# Design review: an antibody Fv against a putative pre-16S rRNA nuclease

## The starting pose

The target is a putative pre-16S rRNA nuclease from Poribacteria bacterium; the sequence used may be one domain of it.

Target sequence: MVMMGLDVGDVRIGVAFTDKLLFAAHPYGVIERGEDEAAIEEISRLAQEKGVSRIVVGIPYTLRGEIGVQGDKVRRFIELLKRRVEVPVIEWDERMTTAAADRLLRALEMPGRKRRRLLDQLSAALILQSYLDMLKNRGELDV

Everything said here about structure, and about how a replacement fared, was computed by a structure-prediction model; nothing was measured.

The starting binder is an antibody Fv, heavy chain then light chain, each numbered sequentially: VH: QVQLVQSGAEVKKPGASVKVSCKASGYTFTDSRMVWVRQAPGQGLEWMGDLIVYNNGKFYSENFKGRVTMTRDTSTSTVYMELSSLRSEDTAVYYCARGFPVLPFYSHWGQGTLVTVSS VL: DIQMTQSPSSLSASVGDRVTITCQASQDINDKLSWYQQKPGKAPKLLIYYADFLKDGVPSRFSGSGSGQDYTLTISSLQPEDFATYYCLQFLSDPSTFGQGTKLEIK

Predicted complex (target, then binder):
Amino acid sequence: MVMMGLDVGDVRIGVAFTDKLLFAAHPYGVIERGEDEAAIEEISRLAQEKGVSRIVVGIPYTLRGEIGVQGDKVRRFIELLKRRVEVPVIEWDERMTTAAADRLLRALEMPGRKRRRLLDQLSAALILQSYLDMLKNRGELDV
Amino acid sequence: QVQLVQSGAEVKKPGASVKVSCKASGYTFTDSRMVWVRQAPGQGLEWMGDLIVYNNGKFYSENFKGRVTMTRDTSTSTVYMELSSLRSEDTAVYYCARGFPVLPFYSHWGQGTLVTVSS
Amino acid sequence: DIQMTQSPSSLSASVGDRVTITCQASQDINDKLSWYQQKPGKAPKLLIYYADFLKDGVPSRFSGSGSGQDYTLTISSLQPEDFATYYCLQFLSDPSTFGQGTKLEIK
Repeated sequence: MVMMGLDVGDVRIGVAFTDKLLFAAHPYGVIERGEDEAAIEEISRLAQEKGVSRIVVGIPYTLRGEIGVQGDKVRRFIELLKRRVEVPVIEWDERMTTAAADRLLRALEMPGRKRRRLLDQLSAALILQSYLDMLKNRGELDV
Repeated sequence: QVQLVQSGAEVKKPGASVKVSCKASGYTFTDSRMVWVRQAPGQGLEWMGDLIVYNNGKFYSENFKGRVTMTRDTSTSTVYMELSSLRSEDTAVYYCARGFPVLPFYSHWGQGTLVTVSS
Repeated sequence: DIQMTQSPSSLSASVGDRVTITCQASQDINDKLSWYQQKPGKAPKLLIYYADFLKDGVPSRFSGSGSGQDYTLTISSLQPEDFATYYCLQFLSDPSTFGQGTKLEIK
């Protein structure tokens, strides 16, 4: 079974999946958001195709740790998603990925030079990887 | 400034094992996915497996599963690939390469290690 | 396993020519493809990642295109230093698989 990661933006949703051994998240692609019902149906279809056991969605907190307007929008999307899918949908604090994202972007020498589409799916992968890393650090991953 | 320096060439007999090292420098070692790729004489590149350094996650090609062991030593910034039960068709140049944990495209490569398996 | 088939296996061309090398996957790999250049006796060198993103430092005469199962590496005006063997690699799923290579030779 694999896990799915989502970076829910206003226009596009970044998508990532884990491997079957739950070691790593991989960027998968982007869903054009459009209407939420259509985007949610596509997410549900992908989750079934890949045999997804849970969906991890990043929550954009402010630097002070508050849920802002963008975070509220994401939580509304999550409520609709939970009604459609039969697997757990996990809210995950994406502040934990900020330092990792900065480090990765510097190491890749990609700051300010790349299309949003690659960054969206990479962001989804970092969110999902951060969740995997937390589970491993707690000894909570089962194969 | 990124460098991957591999151990020297080896000559082995069939049935033996070989362990190739790959020492990394010029970047944060734990922020890497290290691949092993081999190339037999006159042949193309063959993926052997990946190791994600910080969490020790490992992926092996089915063609090598059971014969390949990849390990890491974070104190020396070194990854190792051990291939057991060597056969003559294992004669190849073995490369290590560096990618990122979530991005398995390999931006930097070691110089290669020739392993010769002969009777 | 996802099979990667490159075409042609070898190609002769002159300096200044436009060269096209193709790679076909056995299934949709959703742009999870990279291109590598290898010169004799040397390690491979990354040229292009995610099908069409040029790695920093790679000359702009190199470009990548394609989607789904069909991908193309193009060299718009061949230079003497471009004679090498070129490989594609899919990284959608494990095991990652290389194409068999395309050897580009001076005519």

In the modelled pose, the heavy chain covered the target's loop at F23 and A24 with CDR-H2 residues I52 and F59, while Y54 reached D133. CDR-H3 placed V102, L103 and F105 against helix residues including L104, L108, L122 and L126. The light chain met the strand at P27 and Y28 through CDR-L1 and CDR-L3, and the helix at K114 and L118 through CDR-L2.

## CDR-H3 on the helices, and the light-chain flank

The first step was heavy-chain V102T, in CDR-H3. V102 packed against the target's L126 and Q129. The replacement was predicted to be harmless, and the incumbent stayed. T102 made only slight contacts, spread over several residues including L122, L126 and Q129. Threonine is close to valine in size, which may be why little changed.

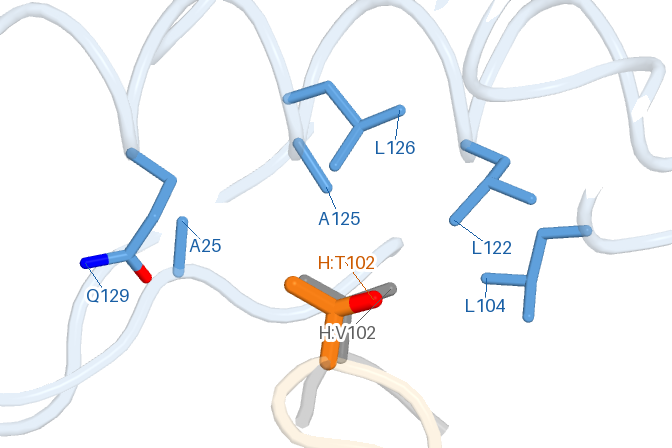
Heavy-chain V102T beside target residues A25, L104, L122, A125, L126 and Q129, with the old side chain gray, the new one orange and the target blue. Each close-up shows one of several predicted models, with close polar atoms joined by dashes; the text goes by what most predictions agree on, which may be fewer bonds.

Next came light-chain D31Y, in CDR-L1. D31 made slight contact with the target's R117. This replacement was predicted to be harmful and was dropped. Y31 could not be placed with confidence. One plausible reason is the loss of a negative charge near a positive arginine.

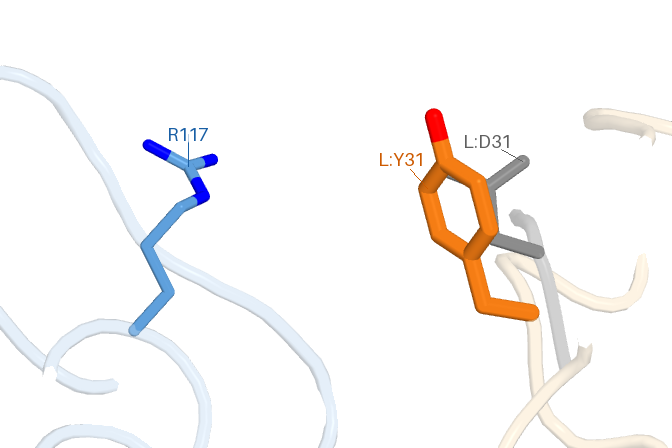
Light-chain D31Y near target residue R117.

The third step, light-chain K32Q, was also in CDR-L1. K32 packed on the target's P27 and Y28 and hydrogen-bonded to the Y28 backbone and to Q121. The replacement was predicted to be helpful, so Q32 was carried forward in a new incumbent. Q32 kept both hydrogen bonds but lost the packing, and heavy-chain I52 lost its contact with A24. The contacts alone do not explain the gain; a neutral, polar side chain may simply suit this spot better than a charged one.

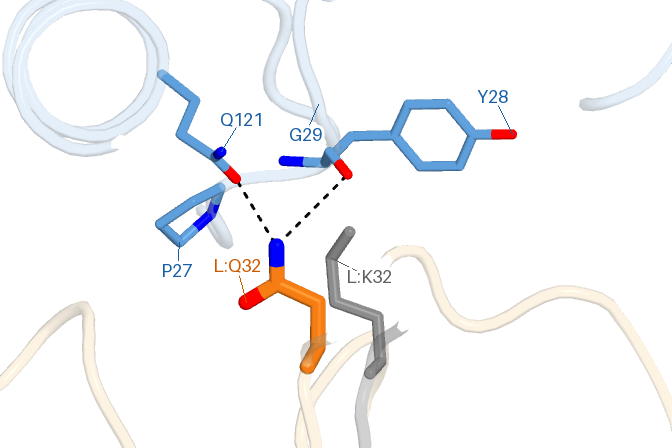
Light-chain K32Q near target residues P27, Y28, G29 and Q121.

Light-chain S93H followed, in CDR-L3, where S93 only grazed the target's H26. It was predicted to be harmless, and the incumbent stayed. H93 made a slight contact with the target's K50 instead. Elsewhere, light-chain D52 gained a salt bridge with R117, while heavy-chain V102 lost its packing on A125. With so little contact before or after, this position probably carries little of the interface.

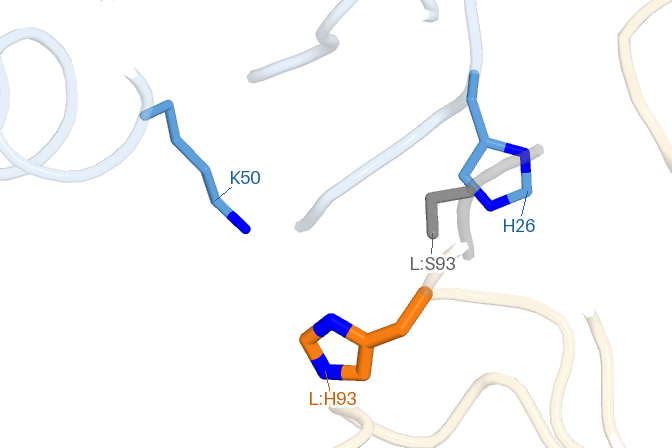
Light-chain S93H near target residues H26 and K50.

## The CDR-H3 prolines and the CDR-L2 tyrosine

Heavy-chain P104L replaced a CDR-H3 proline that packed on the target's H26. It was predicted to be harmful and was not kept. L104 still packed on H26, and heavy-chain D31 even gained a salt bridge with the target's R103, so the contacts do not account for the loss. Proline's rigidity may help hold the loop in shape.

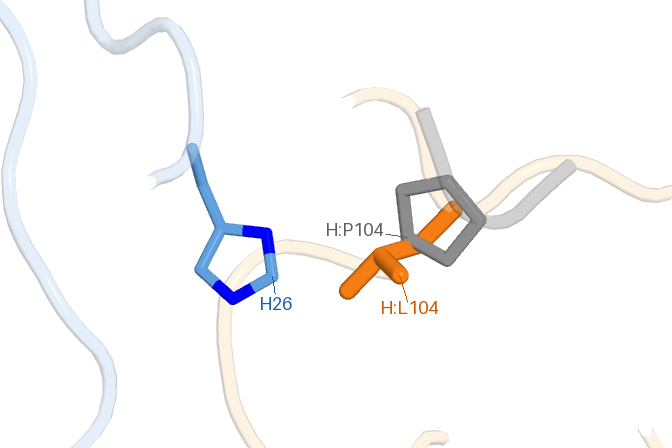
Heavy-chain P104L near target residue H26.

Heavy-chain P101V tested the other proline of this loop, which made only slight contact with the target's A24. The prediction was harmless, and P101 stayed in the incumbent. V101 touched A24, A25, H26 and Q129, all lightly, while heavy-chain R33 gained a hydrogen bond to H26. Valine is nonpolar, like proline, which may be why it was tolerated.

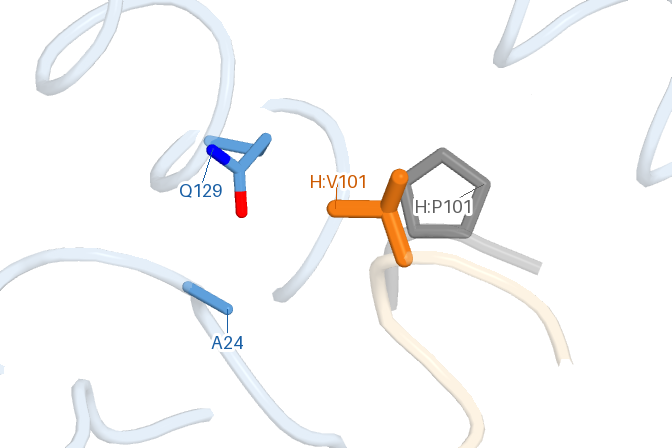
Heavy-chain P101V near target residues A24 and Q129.

Light-chain Y50A then cut back a CDR-L2 side chain that packed on the target's L118. It was predicted to be strongly harmful, and Y50 was retained. A50 made only slight contact with L118 and Q121. Several heavy-chain contacts appeared, including I52 on A24, but they did not make up for it. The likely reason is the loss of a large aromatic surface against a greasy leucine.

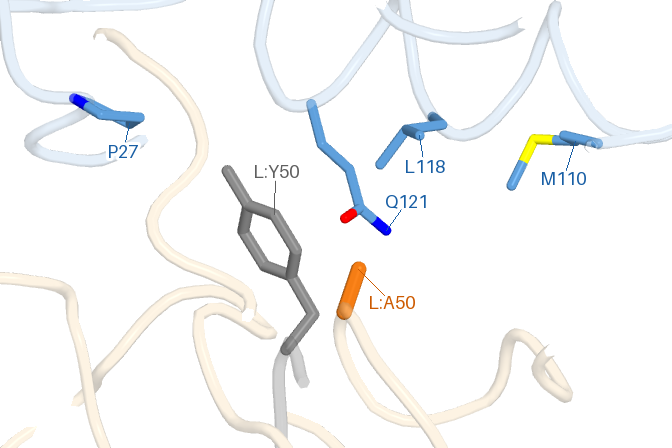
Light-chain Y50A near target residues P27, M110, L118 and Q121.

## CDR-H2 at the F23 loop, and the CDR-L2 acid

Heavy-chain D50H changed a CDR-H2 residue that packed on the target's F23. It was predicted to be harmful, and the incumbent stood. H50 kept no lasting contact with the target. Heavy-chain F59 also lost F23, V102 lost A125 and L103 lost P27, although I52 regained A24. Histidine is bulkier than aspartate, and may have disturbed the packing around it.

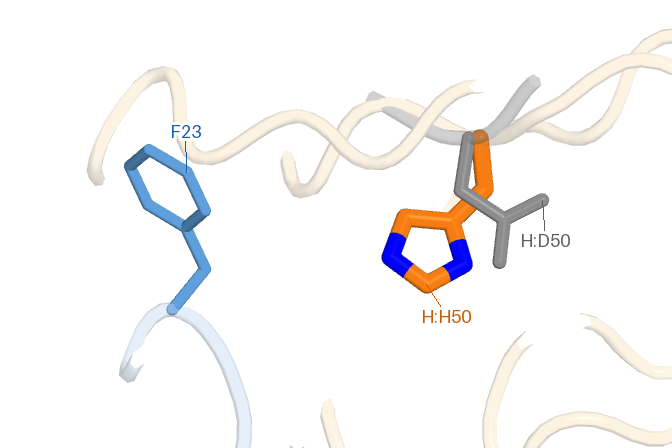
Heavy-chain D50H near target residue F23.

Light-chain D52G removed a CDR-L2 acid that formed a salt bridge with the target's K114. This step was predicted to be harmful and was set aside. G52 had no lasting contact with the target. Glycine has no side chain to offer a charge, so the lost salt bridge is the likeliest reason.

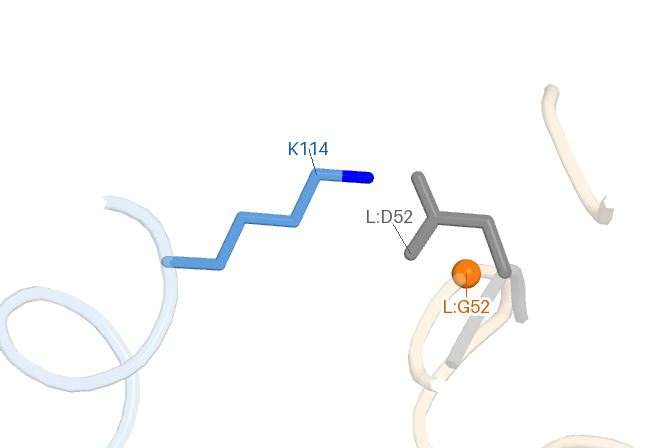
Light-chain D52G near target residue K114.

Heavy-chain I52P returned to CDR-H2, where I52 packed on the target's F23. It was predicted to be strongly harmful, and I52 remained. P52 could not be positioned with confidence. Proline is rigid and smaller than isoleucine, so it may have both disturbed the loop and given up greasy contact.

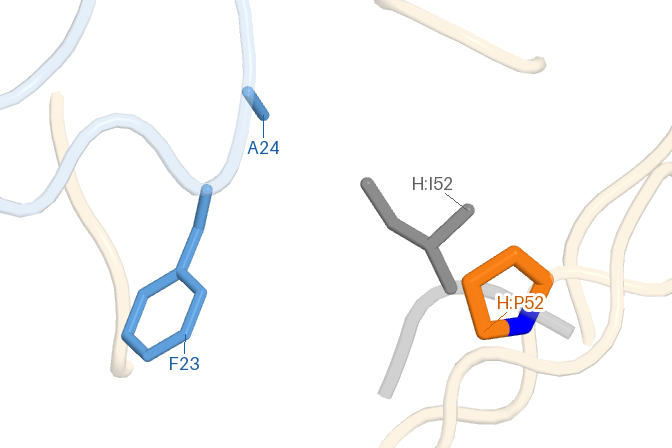
Heavy-chain I52P near target residues F23 and A24.

## The strand edge, from CDR-L1 to CDR-L3

Light-chain Q32Y revisited the glutamine accepted earlier, which hydrogen-bonded to the target's Y28 backbone and to Q121. The replacement was predicted to be strongly harmful, so Q32 stayed. Y32 kept those bonds, added one to the P27 backbone and packed on P27 and Y28. More contact did not mean a better prediction here. The ring's bulk may be poorly accommodated: light-chain N30 lost its packing on Y28.

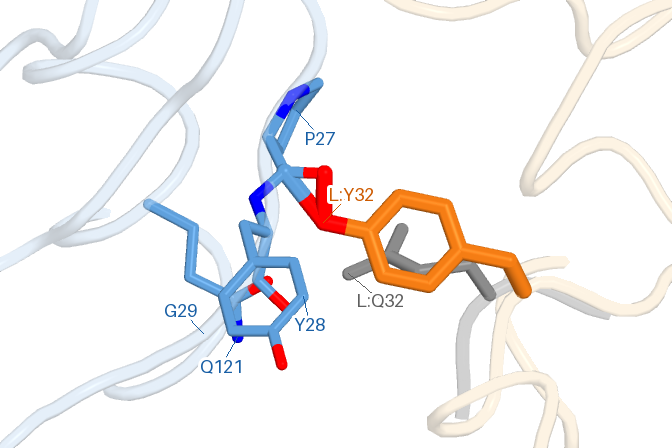
Light-chain Q32Y near target residues P27, Y28, G29 and Q121.

Heavy-chain P101T went back to the CDR-H3 proline that lightly touched the target's A24. It was predicted to be harmful, and the incumbent held. T101 touched A24 and Q129 slightly, and heavy-chain N55 gained a hydrogen bond to the F23 backbone. Threonine resembles valine in size but is more polar, so polarity may be what this position resists.

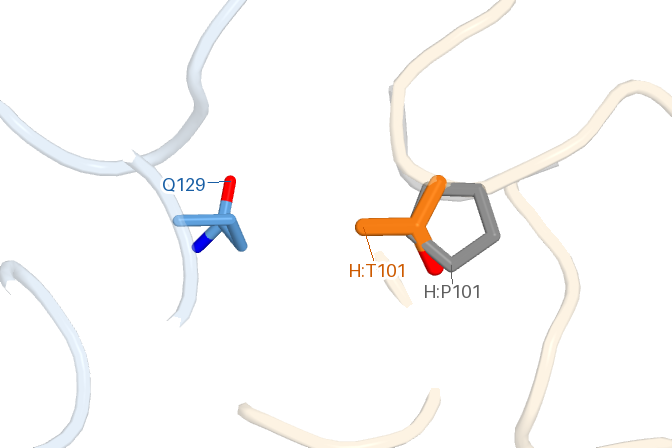
Heavy-chain P101T near target residue Q129.

Heavy-chain P104Y tried an aromatic at the proline packed on the target's H26. It was predicted to be harmful, and P104 was kept. Y104 still packed on H26 and added a hydrogen bond to the A25 backbone. However, heavy-chain L103 lost P27, heavy-chain F59 lost L21 and light-chain N30 lost Y28. As with leucine, losing proline's rigidity may have mattered more than the contact gained.

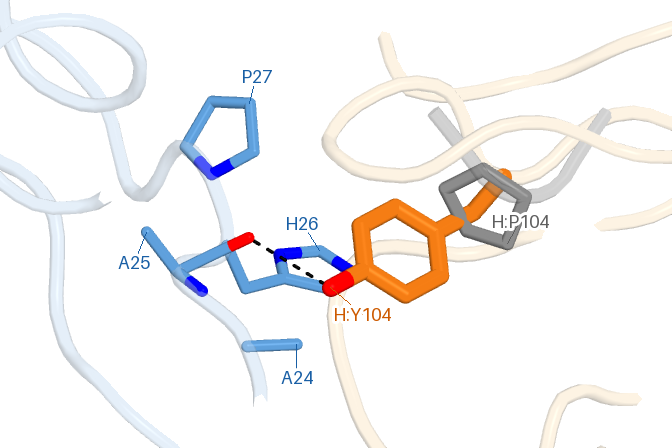
Heavy-chain P104Y near target residues A24, A25, H26 and P27, with the old binder laid onto the new pose.

Light-chain D94L changed a CDR-L3 acid that packed on the target's F23 and H26 and hydrogen-bonded to H26, but also sat close to the like-charged D19. The replacement was predicted to be helpful, and L94 joined Q32 in a new incumbent. L94 packed on D19, F23 and H26, while heavy-chain R33 gained packing and a hydrogen bond at H26. Relief of the repulsion between two acids is the likeliest reason.

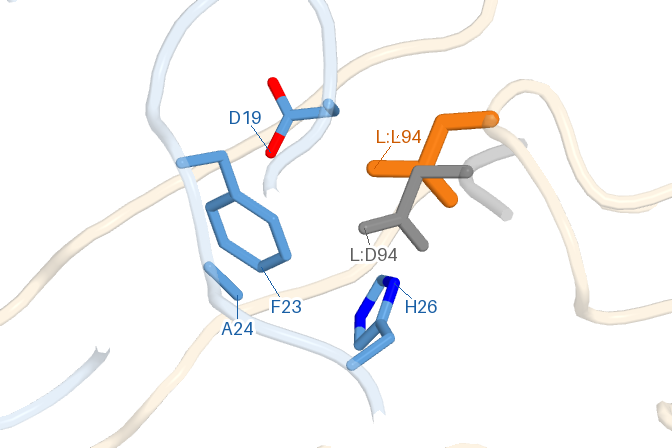
Light-chain D94L near target residues D19, F23, A24 and H26.

## The framework edge at M110

Light-chain Y49F altered a framework residue that packed on the target's M110. It was predicted to be harmless, so the incumbent kept Y49. F49 packed on both L108 and M110, and heavy-chain F100 gained contact with L108. The ring was preserved and only the hydroxyl lost, which may be why the prediction hardly moved.

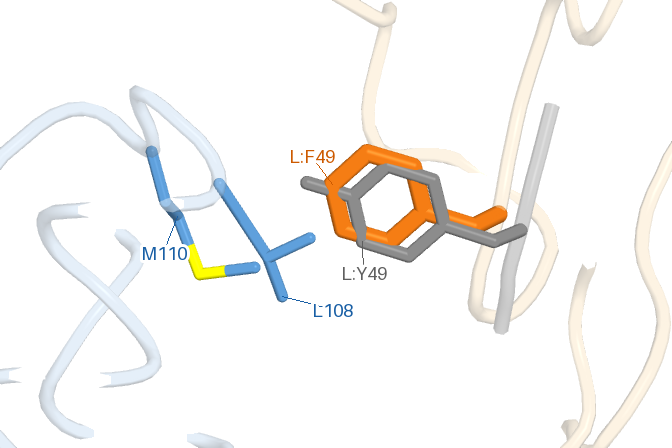
Light-chain Y49F near target residues L108 and M110.

## The final design

The best design carries two replacements, light-chain K32Q and D94L, and was predicted to be far better than the start: VH: QVQLVQSGAEVKKPGASVKVSCKASGYTFTDSRMVWVRQAPGQGLEWMGDLIVYNNGKFYSENFKGRVTMTRDTSTSTVYMELSSLRSEDTAVYYCARGFPVLPFYSHWGQGTLVTVSS VL: DIQMTQSPSSLSASVGDRVTITCQASQDINDQLSWYQQKPGKAPKLLIYYADFLKDGVPSRFSGSGSGQDYTLTISSLQPEDFATYYCLQFLSLPSTFGQGTKLEIK

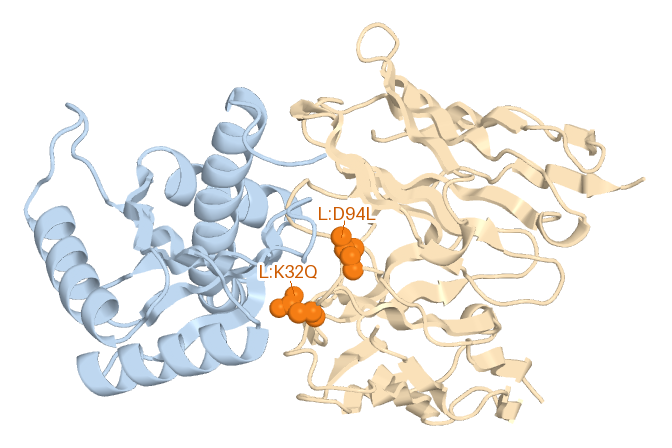
The whole final complex, with the target pale blue, the binder pale orange and the side chains that differ from the start shown as orange spheres.

## What this target wants from a binder

At the F23 loop, the predictions favor a greasy side chain at heavy-chain I52 and the original aspartate at D50; proline at 52 and histidine at 50 are best avoided. Light-chain position 94 favors leucine over an acid, because the target's D19 is close by.

Along the helix, light-chain Y50 should stay large and aromatic over L118. Acids at light-chain 31 and 52 suit the positive patch of K114 and R117; in the final model both form salt bridges with R117. Neither tyrosine at 31 nor glycine at 52 was an adequate substitute.

At the strand edge, light-chain position 32 favors glutamine over both lysine and tyrosine, even though each of those packs more. Contact count is a poor guide there.

In CDR-H3, the predictions favor keeping P104, since neither leucine nor tyrosine replaced it well. Position 101 accepts proline or valine but not threonine. Heavy-chain 102 and light-chain 49 and 93 tolerated the single changes tried, so they offer some freedom but no demonstrated gain.

One question remains open: light-chain D56 still sits near the target's like-charged E109, and no replacement there was tested.